Side-chain replacements in a minibinder against a RelE/ParE family toxin

An isoleucine set among the charged side chains of a helix marked the binding site on the target, a bacterial RelE/ParE family toxin from a type II toxin-antitoxin system. The site also took in a neighbouring helix, a strand and the N-terminal loop.

Target sequence: MLTCAMSHEIEYFHPRILKDIEAWPESIKIDYARLIELLMDYGPDLRMPHSKAMGNGLFEIRPKGKAGIGRAFFCFMQGKRIVILHAFIKKTQSTPKKELLIARKRMKEITHG

Starting minibinder, 78 residues: MSEIEKYLKLSDEELLILGKDPEKLRELYEKLAEENPDFREIYEEVKSKMEKKGQNVFNVVDIFIIRKRFKRILKAQQ

Co-folded model of the target and the binder:
Amino acid sequence: MLTCAMSHEIEYFHPRILKDIEAWPESIKIDYARLIELLMDYGPDLRMPHSKAMGNGLFEIRPKGKAGIGRAFFCFMQGKRIVILHAFIKKTQSTPKKELLIARKRMKEITHG
Amino acid sequence: MSEIEKYLKLSDEELLILGKDPEKLRELYEKLAEENPDFREIYEEVKSKMEKKGQNVFNVVDIFIIRKRFKRILKAQQ
């Protein structure tokens, strides 16, 4: 019997998020896909360096390529669902406060209704 | 070399480029699914989820996940 039904499923808070990721440089998109595969396989068990906990149920992956570093914020939802809340290409090393606030607002919207 | 072997040897860049041609990609996937029932299961599951979302072409995540899941099954059979 092949292993099935234990993997997590990826959702996007809004279809535009995926559309934006599809416009990322190829090297970053390839690494994004790799990290998403790991995330689907391991779910909440995925840890540093692949995933970083941001506190209060928010998590981050940082797809890296020759063209730069992407960032995608996500949370876990009931039913083995992973929701990608916000994604962008980072031009500085620090997480901009605005981007983090966007992700936290979106997480609150889907966890409280 | 079988179609499966050719597929598994594609570089990440080659796979991404192939994904930009939806008809060619679909033709490859159908051929692989004819050759291997494990591939068919993965392919049909991803395709079904894509269609339920109103998506008519595989996105970058779908393409790499199909290959990764297939590689995992093949590895588990060794």

At the start, the binder's second helix lay against that isoleucine, Ile30, and against target Glu26. Its fourth helix reached Glu9 on the target strand, and its fifth ran across the target helices from Glu22 to Asp41. Each round made one replacement in the running best. All structures were predicted, and every outcome came from comparing computed interfaces, with nothing measured.

Round 1 made Asn59→Ser in a binder loop, where the asparagine only grazed target Leu18 and Glu22. Computed binding stayed about level, and the starting design remained the running best. The serine rested against Leu18, and binder Lys53 gained a hydrogen bond to the backbone of target Ile10, but these contacts brought no evident advantage.

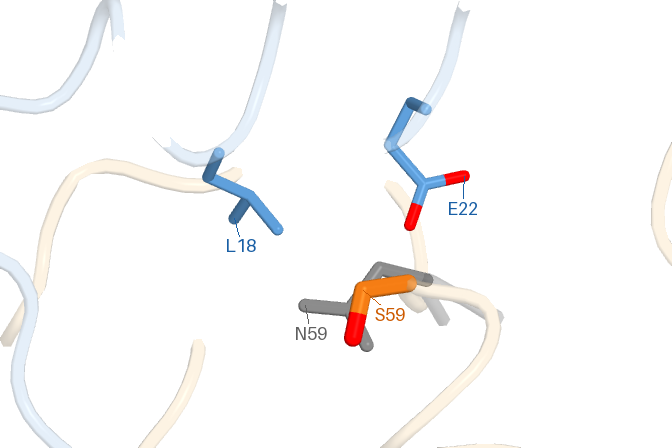
Asn59→Ser beside target Leu18 and Glu22, with the old side chain in gray, the new one in orange and target residues in blue. In every panel, a dashed line is a polar contact in that particular model; the discussion ignores those that don't recur across predictions.

In round 2, Leu16→Tyr changed a second-helix residue that lay against target Glu26 and Ile30. The modelled interaction got weaker, so leucine stayed. The variant could not be placed reliably on the target, possibly because a rigid aromatic ring did not fit the space that leucine occupied.

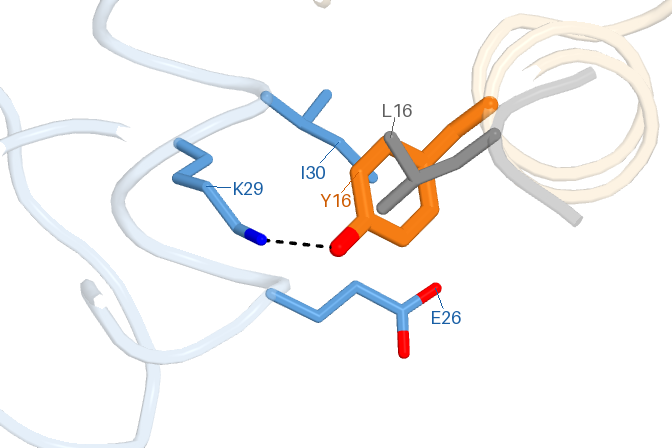
Leu16→Tyr with target Glu26, Lys29 and Ile30.

Round 3 introduced Arg69→Leu in the fifth helix, where the arginine made only glancing contact with target Ser7 and Met40. Computed binding went up sharply, and the variant became the running best. Leu69 settled against Cys4 and Met6 of the target's N-terminal loop, the binder shifted position, and its Leu16 also reached target Lys29. The two sulfur-containing side chains probably offered a nonpolar patch better suited to leucine than to a charged group.

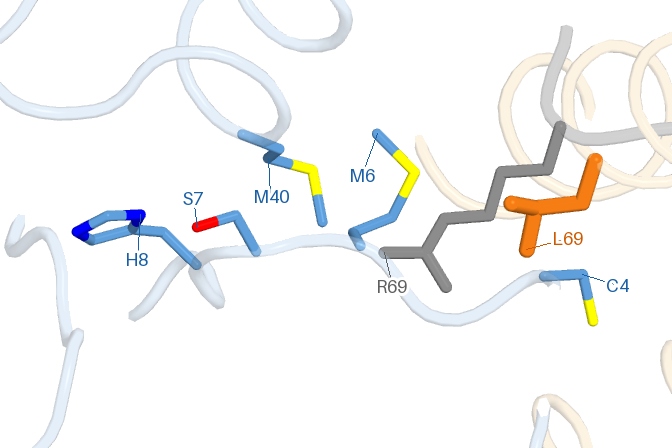
Arg69→Leu with target Cys4, Met6, Ser7, His8 and Met40.

Round 4 tested Val60→Thr in the fifth helix. The valine touched target Glu22 and hydrogen-bonded to it through the backbone. The calculation strongly disfavored the replacement, which was dropped. No dependable bound structure emerged. Threonine has nearly the shape of valine, so the likely cost was a polar hydroxyl in place of a methyl group, in a spot where it may have lacked a partner.

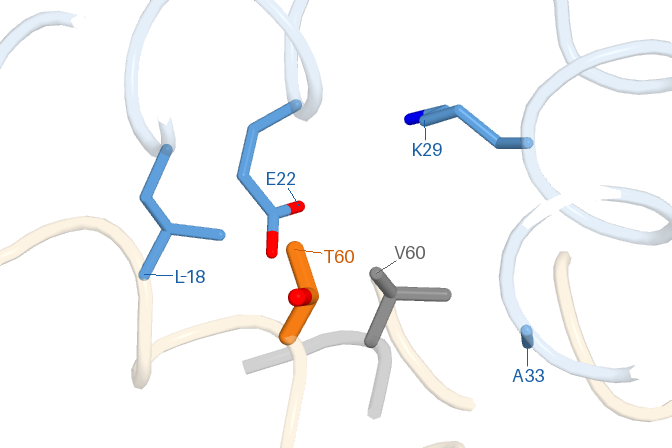
Val60→Thr laid onto the earlier design's pose, with target Leu18, Glu22, Lys29 and Ala33.

Binder Asp12, on the second helix, leaned on target Ile30, and round 5 made Asp12→Trp. This was predicted to weaken binding greatly and was not kept. The variant's placement was uncertain. Although an indole ring might seem a natural partner for isoleucine, it may have been too bulky here, or the aspartate may have helped stabilize its own helix.

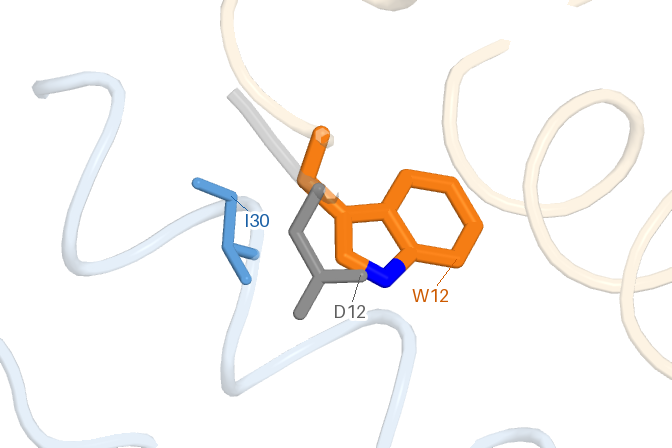
Asp12→Trp next to target Ile30.

In round 6, Ile65→Ser altered a fifth-helix residue nestled against target Met6, Glu37 and Met40. Computed binding went down, and isoleucine was retained. Serine made a backbone hydrogen bond to Glu37 but lost the packing, which suggested that a polar contact could not make up for nonpolar bulk beside the methionines.

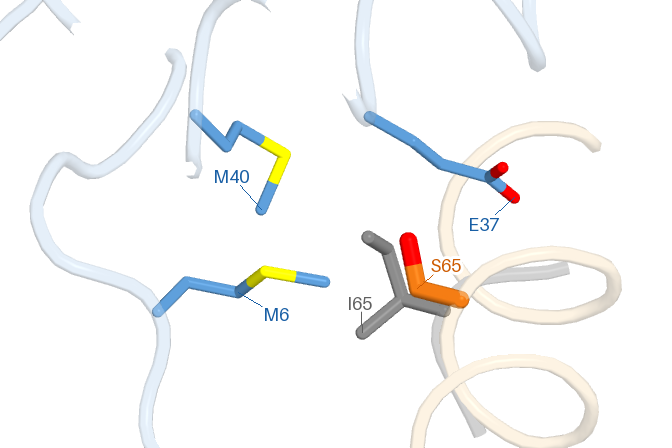
Ile65→Ser among target Met6, Glu37 and Met40.

Round 7 made Glu41→Leu in the fourth helix, where the glutamate lay against target Leu2. The modelled interaction was essentially unchanged, and the running best stood. The new leucine held no lasting contact with the target, so a nearby nonpolar partner was apparently not enough to produce packing.

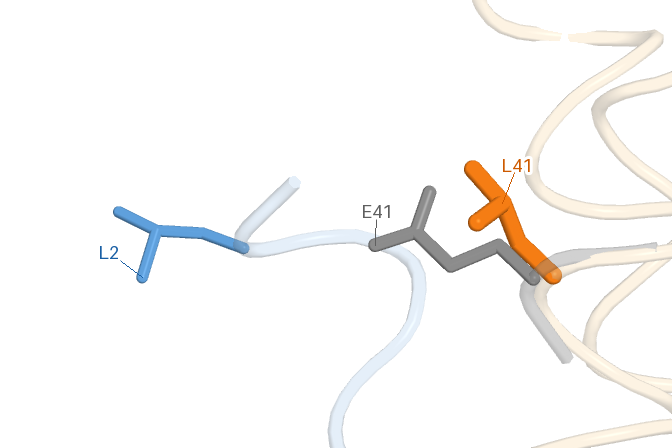
Glu41→Leu near target Leu2.

Round 8 brought Gln55→Tyr to a binder loop position that had no stable contact with the target. The calculation favored the replacement, and it was carried forward. The tyrosine lay against target Leu18, and binder Lys53 gained a hydrogen bond to the backbone of target Ile10. That bond had also appeared in round 1 without benefit, so the ring covering leucine was the likelier source of the gain.

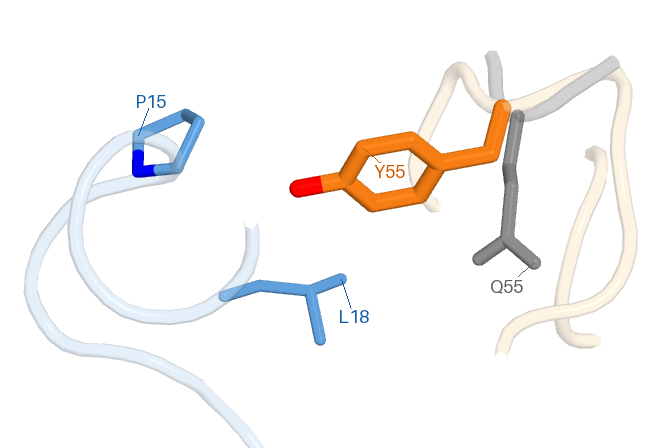
Gln55→Tyr with target Pro15 and Leu18.

In round 9, Ile42→Trp changed a fourth-helix residue that touched target Cys4. The modelled interaction got much weaker, and the variant was set aside. The prediction did not settle on a trustworthy arrangement. Tryptophan may have crowded the target's N-terminal loop or disturbed the packing of the binder's own helices.

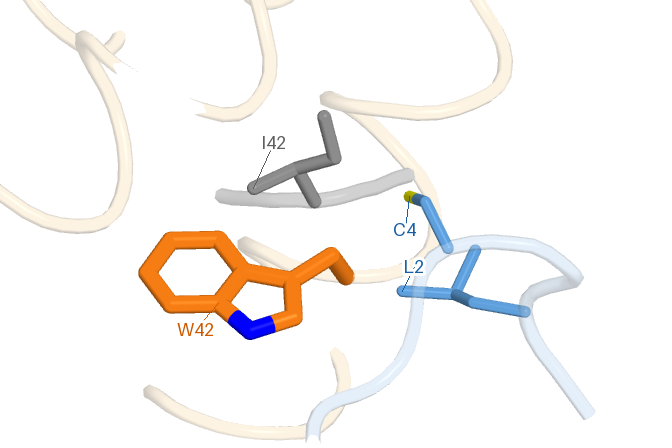
Ile42→Trp laid onto the earlier design's pose, with target Leu2 and Cys4.

Round 10 tested Ile17→Arg on the second helix, where the isoleucine scarcely reached target Glu26. The replacement was predicted to strengthen binding and joined the running best. Arginine lay along Glu26 and formed a salt bridge with it, alongside the one from binder Lys20. Its length and positive charge probably let it engage a carboxylate to which isoleucine offered little.

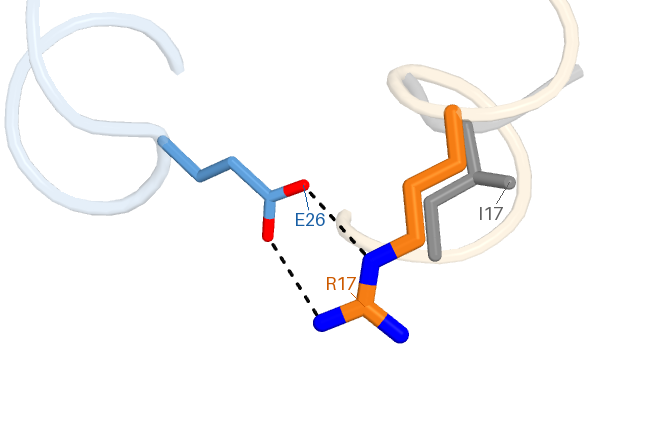
Ile17→Arg beside target Glu26.

Round 11 returned to the binder aspartate resting on target Ile30, with Asp12→Tyr. Computed binding fell steeply, leaving the running best as it was. Tyrosine still touched Ile30, so the contacts did not explain the loss. Together with the tryptophan result, it suggested that this position needed the small size or the negative charge of aspartate.

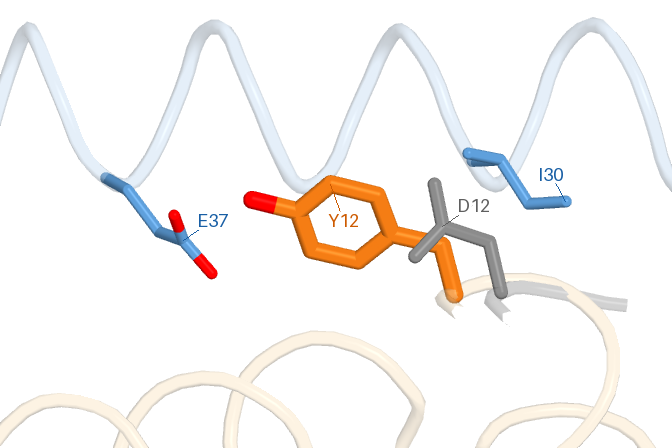
Asp12→Tyr with target Ile30 and Glu37.

In round 12, Val60→Tyr replaced the valine that touched target Glu22 and made a backbone hydrogen bond to it. The calculation showed no clear preference, and valine stayed. Tyrosine contacted target Ile21, Glu22 and Lys29 and hydrogen-bonded to the Lys29 backbone. Elsewhere, binder Lys49 and Tyr55 lost their packing against target Glu9 and Leu18, respectively, and binder Lys53 lost its bond to target Ile10. The position could evidently house a large ring whose hydroxyl could find a partner, but the gains and losses seemed to cancel.

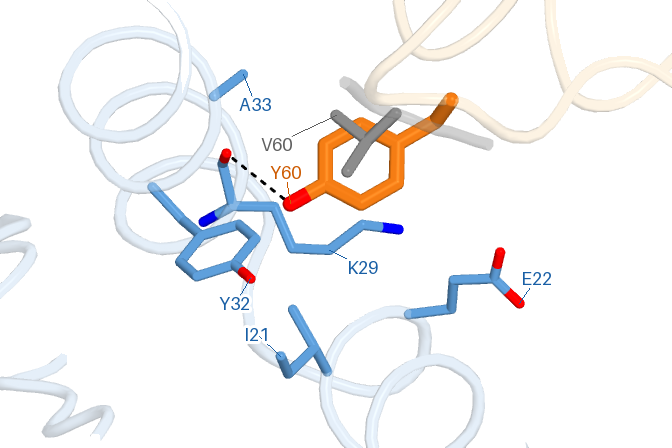
Val60→Tyr with target Ile21, Glu22, Lys29, Tyr32 and Ala33.

Round 13 reversed a charge on the binder's third helix with Glu34→Lys, at a position without persistent target contact. Computed binding was about the same, and the replacement was not adopted. Lysine also stayed clear of the target, presumably too far away for its charge to matter.

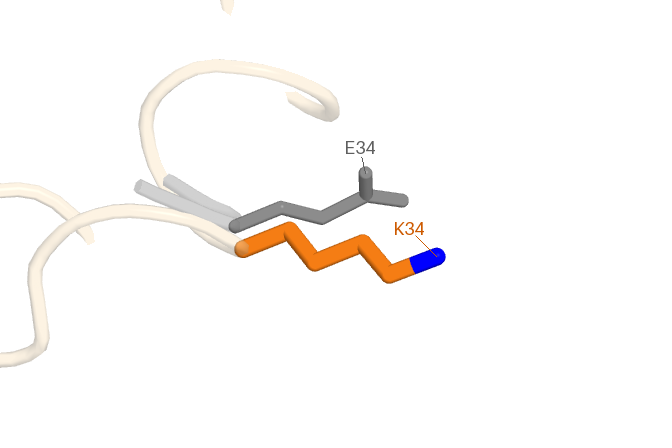
Glu34→Lys, with no target residue close enough to be drawn.

Round 14 made Leu16→Arg, where the leucine now lay across target Glu26, Lys29 and Ile30. The variant was heavily disfavored by the calculation and was discarded. Its position on the target could not be assigned with confidence. Despite the nearby glutamate, a positive charge was probably hard to accommodate against Ile30 and beside Lys29.

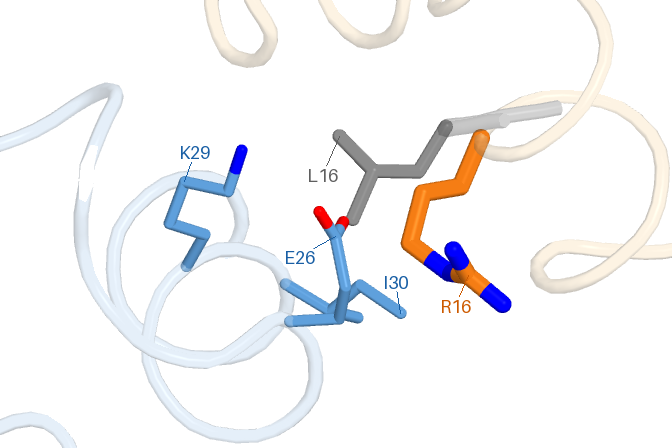
Leu16→Arg with target Glu26, Lys29 and Ile30.

In round 15, Leu16→Met exchanged the same leucine, with the same target neighbours, for an unbranched nonpolar side chain. This was predicted to weaken binding, and leucine was again kept. Methionine still touched Glu26, Lys29 and Ile30, so the contacts alone gave no explanation. Compact, branched leucine perhaps fitted more snugly than flexible methionine, bulky tyrosine or charged arginine.

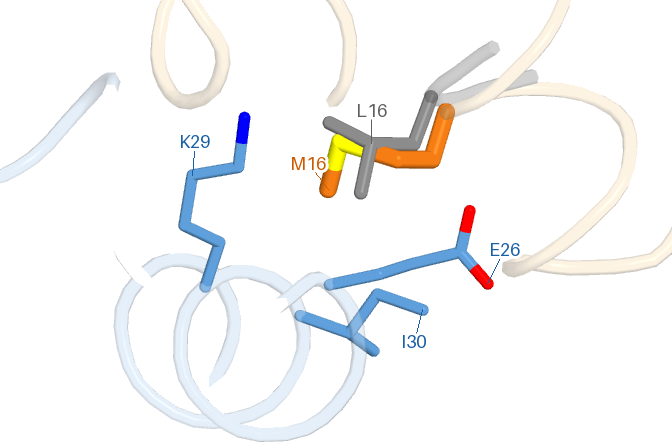
Leu16→Met against target Glu26, Lys29 and Ile30.

Round 16 applied Leu69→Arg, restoring the starting residue where leucine sat against target Cys4 and Met6. The modelled interaction got weaker, so Leu69 remained. Arginine merely brushed target Met40, binder Ile65 lost contact with target Met6, and the salt bridge from binder Lys68 moved from target Asp41 to Glu37. Binder Val60 and Phe64 gained contact with target Lys29 and Ile30, respectively, but this apparently did not repay the loss of nonpolar packing on the N-terminal loop.

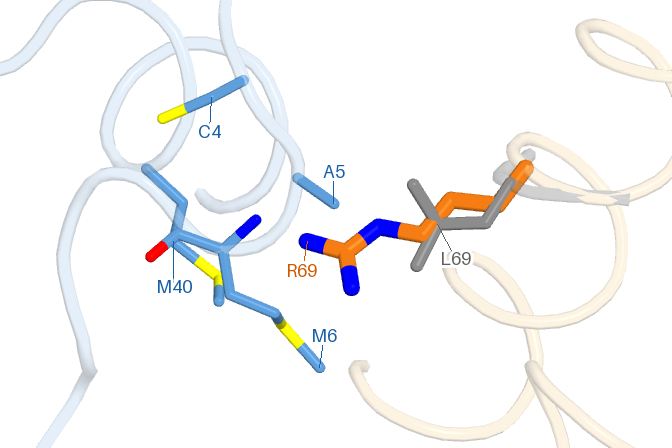
Leu69→Arg with target Cys4, Ala5, Met6 and Met40.

Round 17 tested Glu45→Leu at a fourth-helix position that had no regular contact with the target. Predicted binding hardly moved, and the running best was unchanged. Leucine found no steady partner either, which probably left the added nonpolar surface unused.

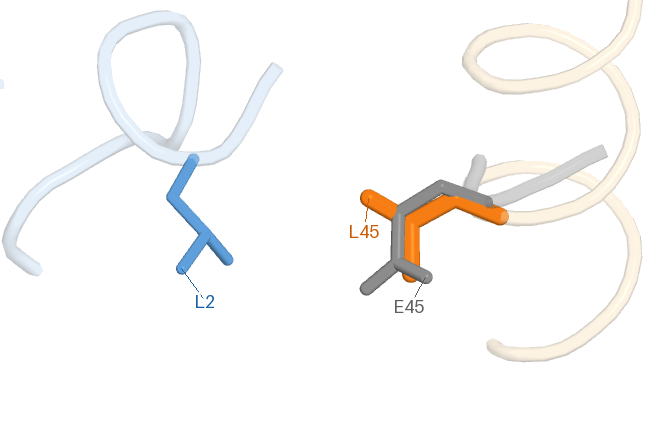
Glu45→Leu with target Leu2.

In round 18, Lys68→Asp changed a fifth-helix lysine that lay against target Glu37 and formed a salt bridge with target Asp41. Computed binding went down by a large margin, and lysine was retained. No reliable complex was obtained. Aspartate would have removed the salt bridge and placed a negative charge beside two acidic residues, making repulsion a likely cause.

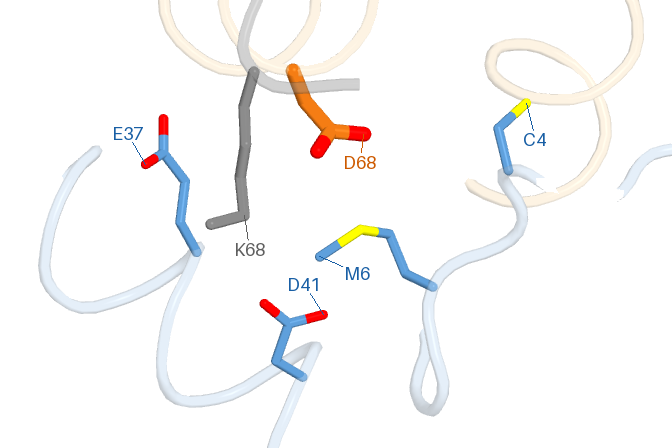
Lys68→Asp laid onto the earlier design's pose, with target Cys4, Met6, Glu37 and Asp41.

The best design overall carried Ile17→Arg/Gln55→Tyr/Arg69→Leu. Its interface was predicted with confidence, and its modelled interaction was far stronger than that of the start.

Final sequence: MSEIEKYLKLSDEELLRLGKDPEKLRELYEKLAEENPDFREIYEEVKSKMEKKGYNVFNVVDIFIIRKLFKRILKAQQ

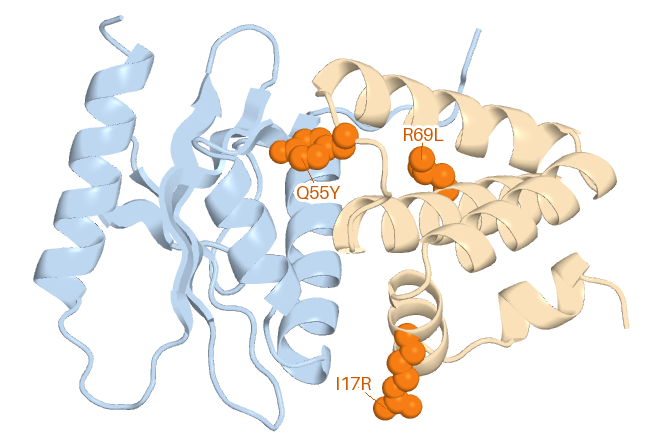
The whole final complex, with the target in pale blue, the binder in pale orange and the side chains of Ile17→Arg/Gln55→Tyr/Arg69→Leu as orange spheres.

Overall, the predictions favored well-fitted nonpolar side chains on this target's nonpolar patches. These were leucine at binder position 69 against target Cys4 and Met6, isoleucine at 65 against target Met6 and Met40, leucine at 16 against target Lys29 and Ile30, and tyrosine at 55 over target Leu18. They also favored long, positive side chains opposite the target's acidic residues, with binder Arg17 and Lys20 at target Glu26 and binder Lys68 and Arg72 at target Asp41, although only positions 17 and 68 among these were varied.

The predictions disfavored large aromatic residues in place of binder Asp12 or Ile42, small polar residues in place of Val60 or Ile65, a negative charge at 68, arginine at 69, and every alternative tried for Leu16. Tyrosine at 60 was tolerated without net gain, and replacements that made no steady target contact, at 34, 41 and 45, offered nothing. The calculation favored a replacement where the side chain reached a chemically matched partner while the rest of the interface held.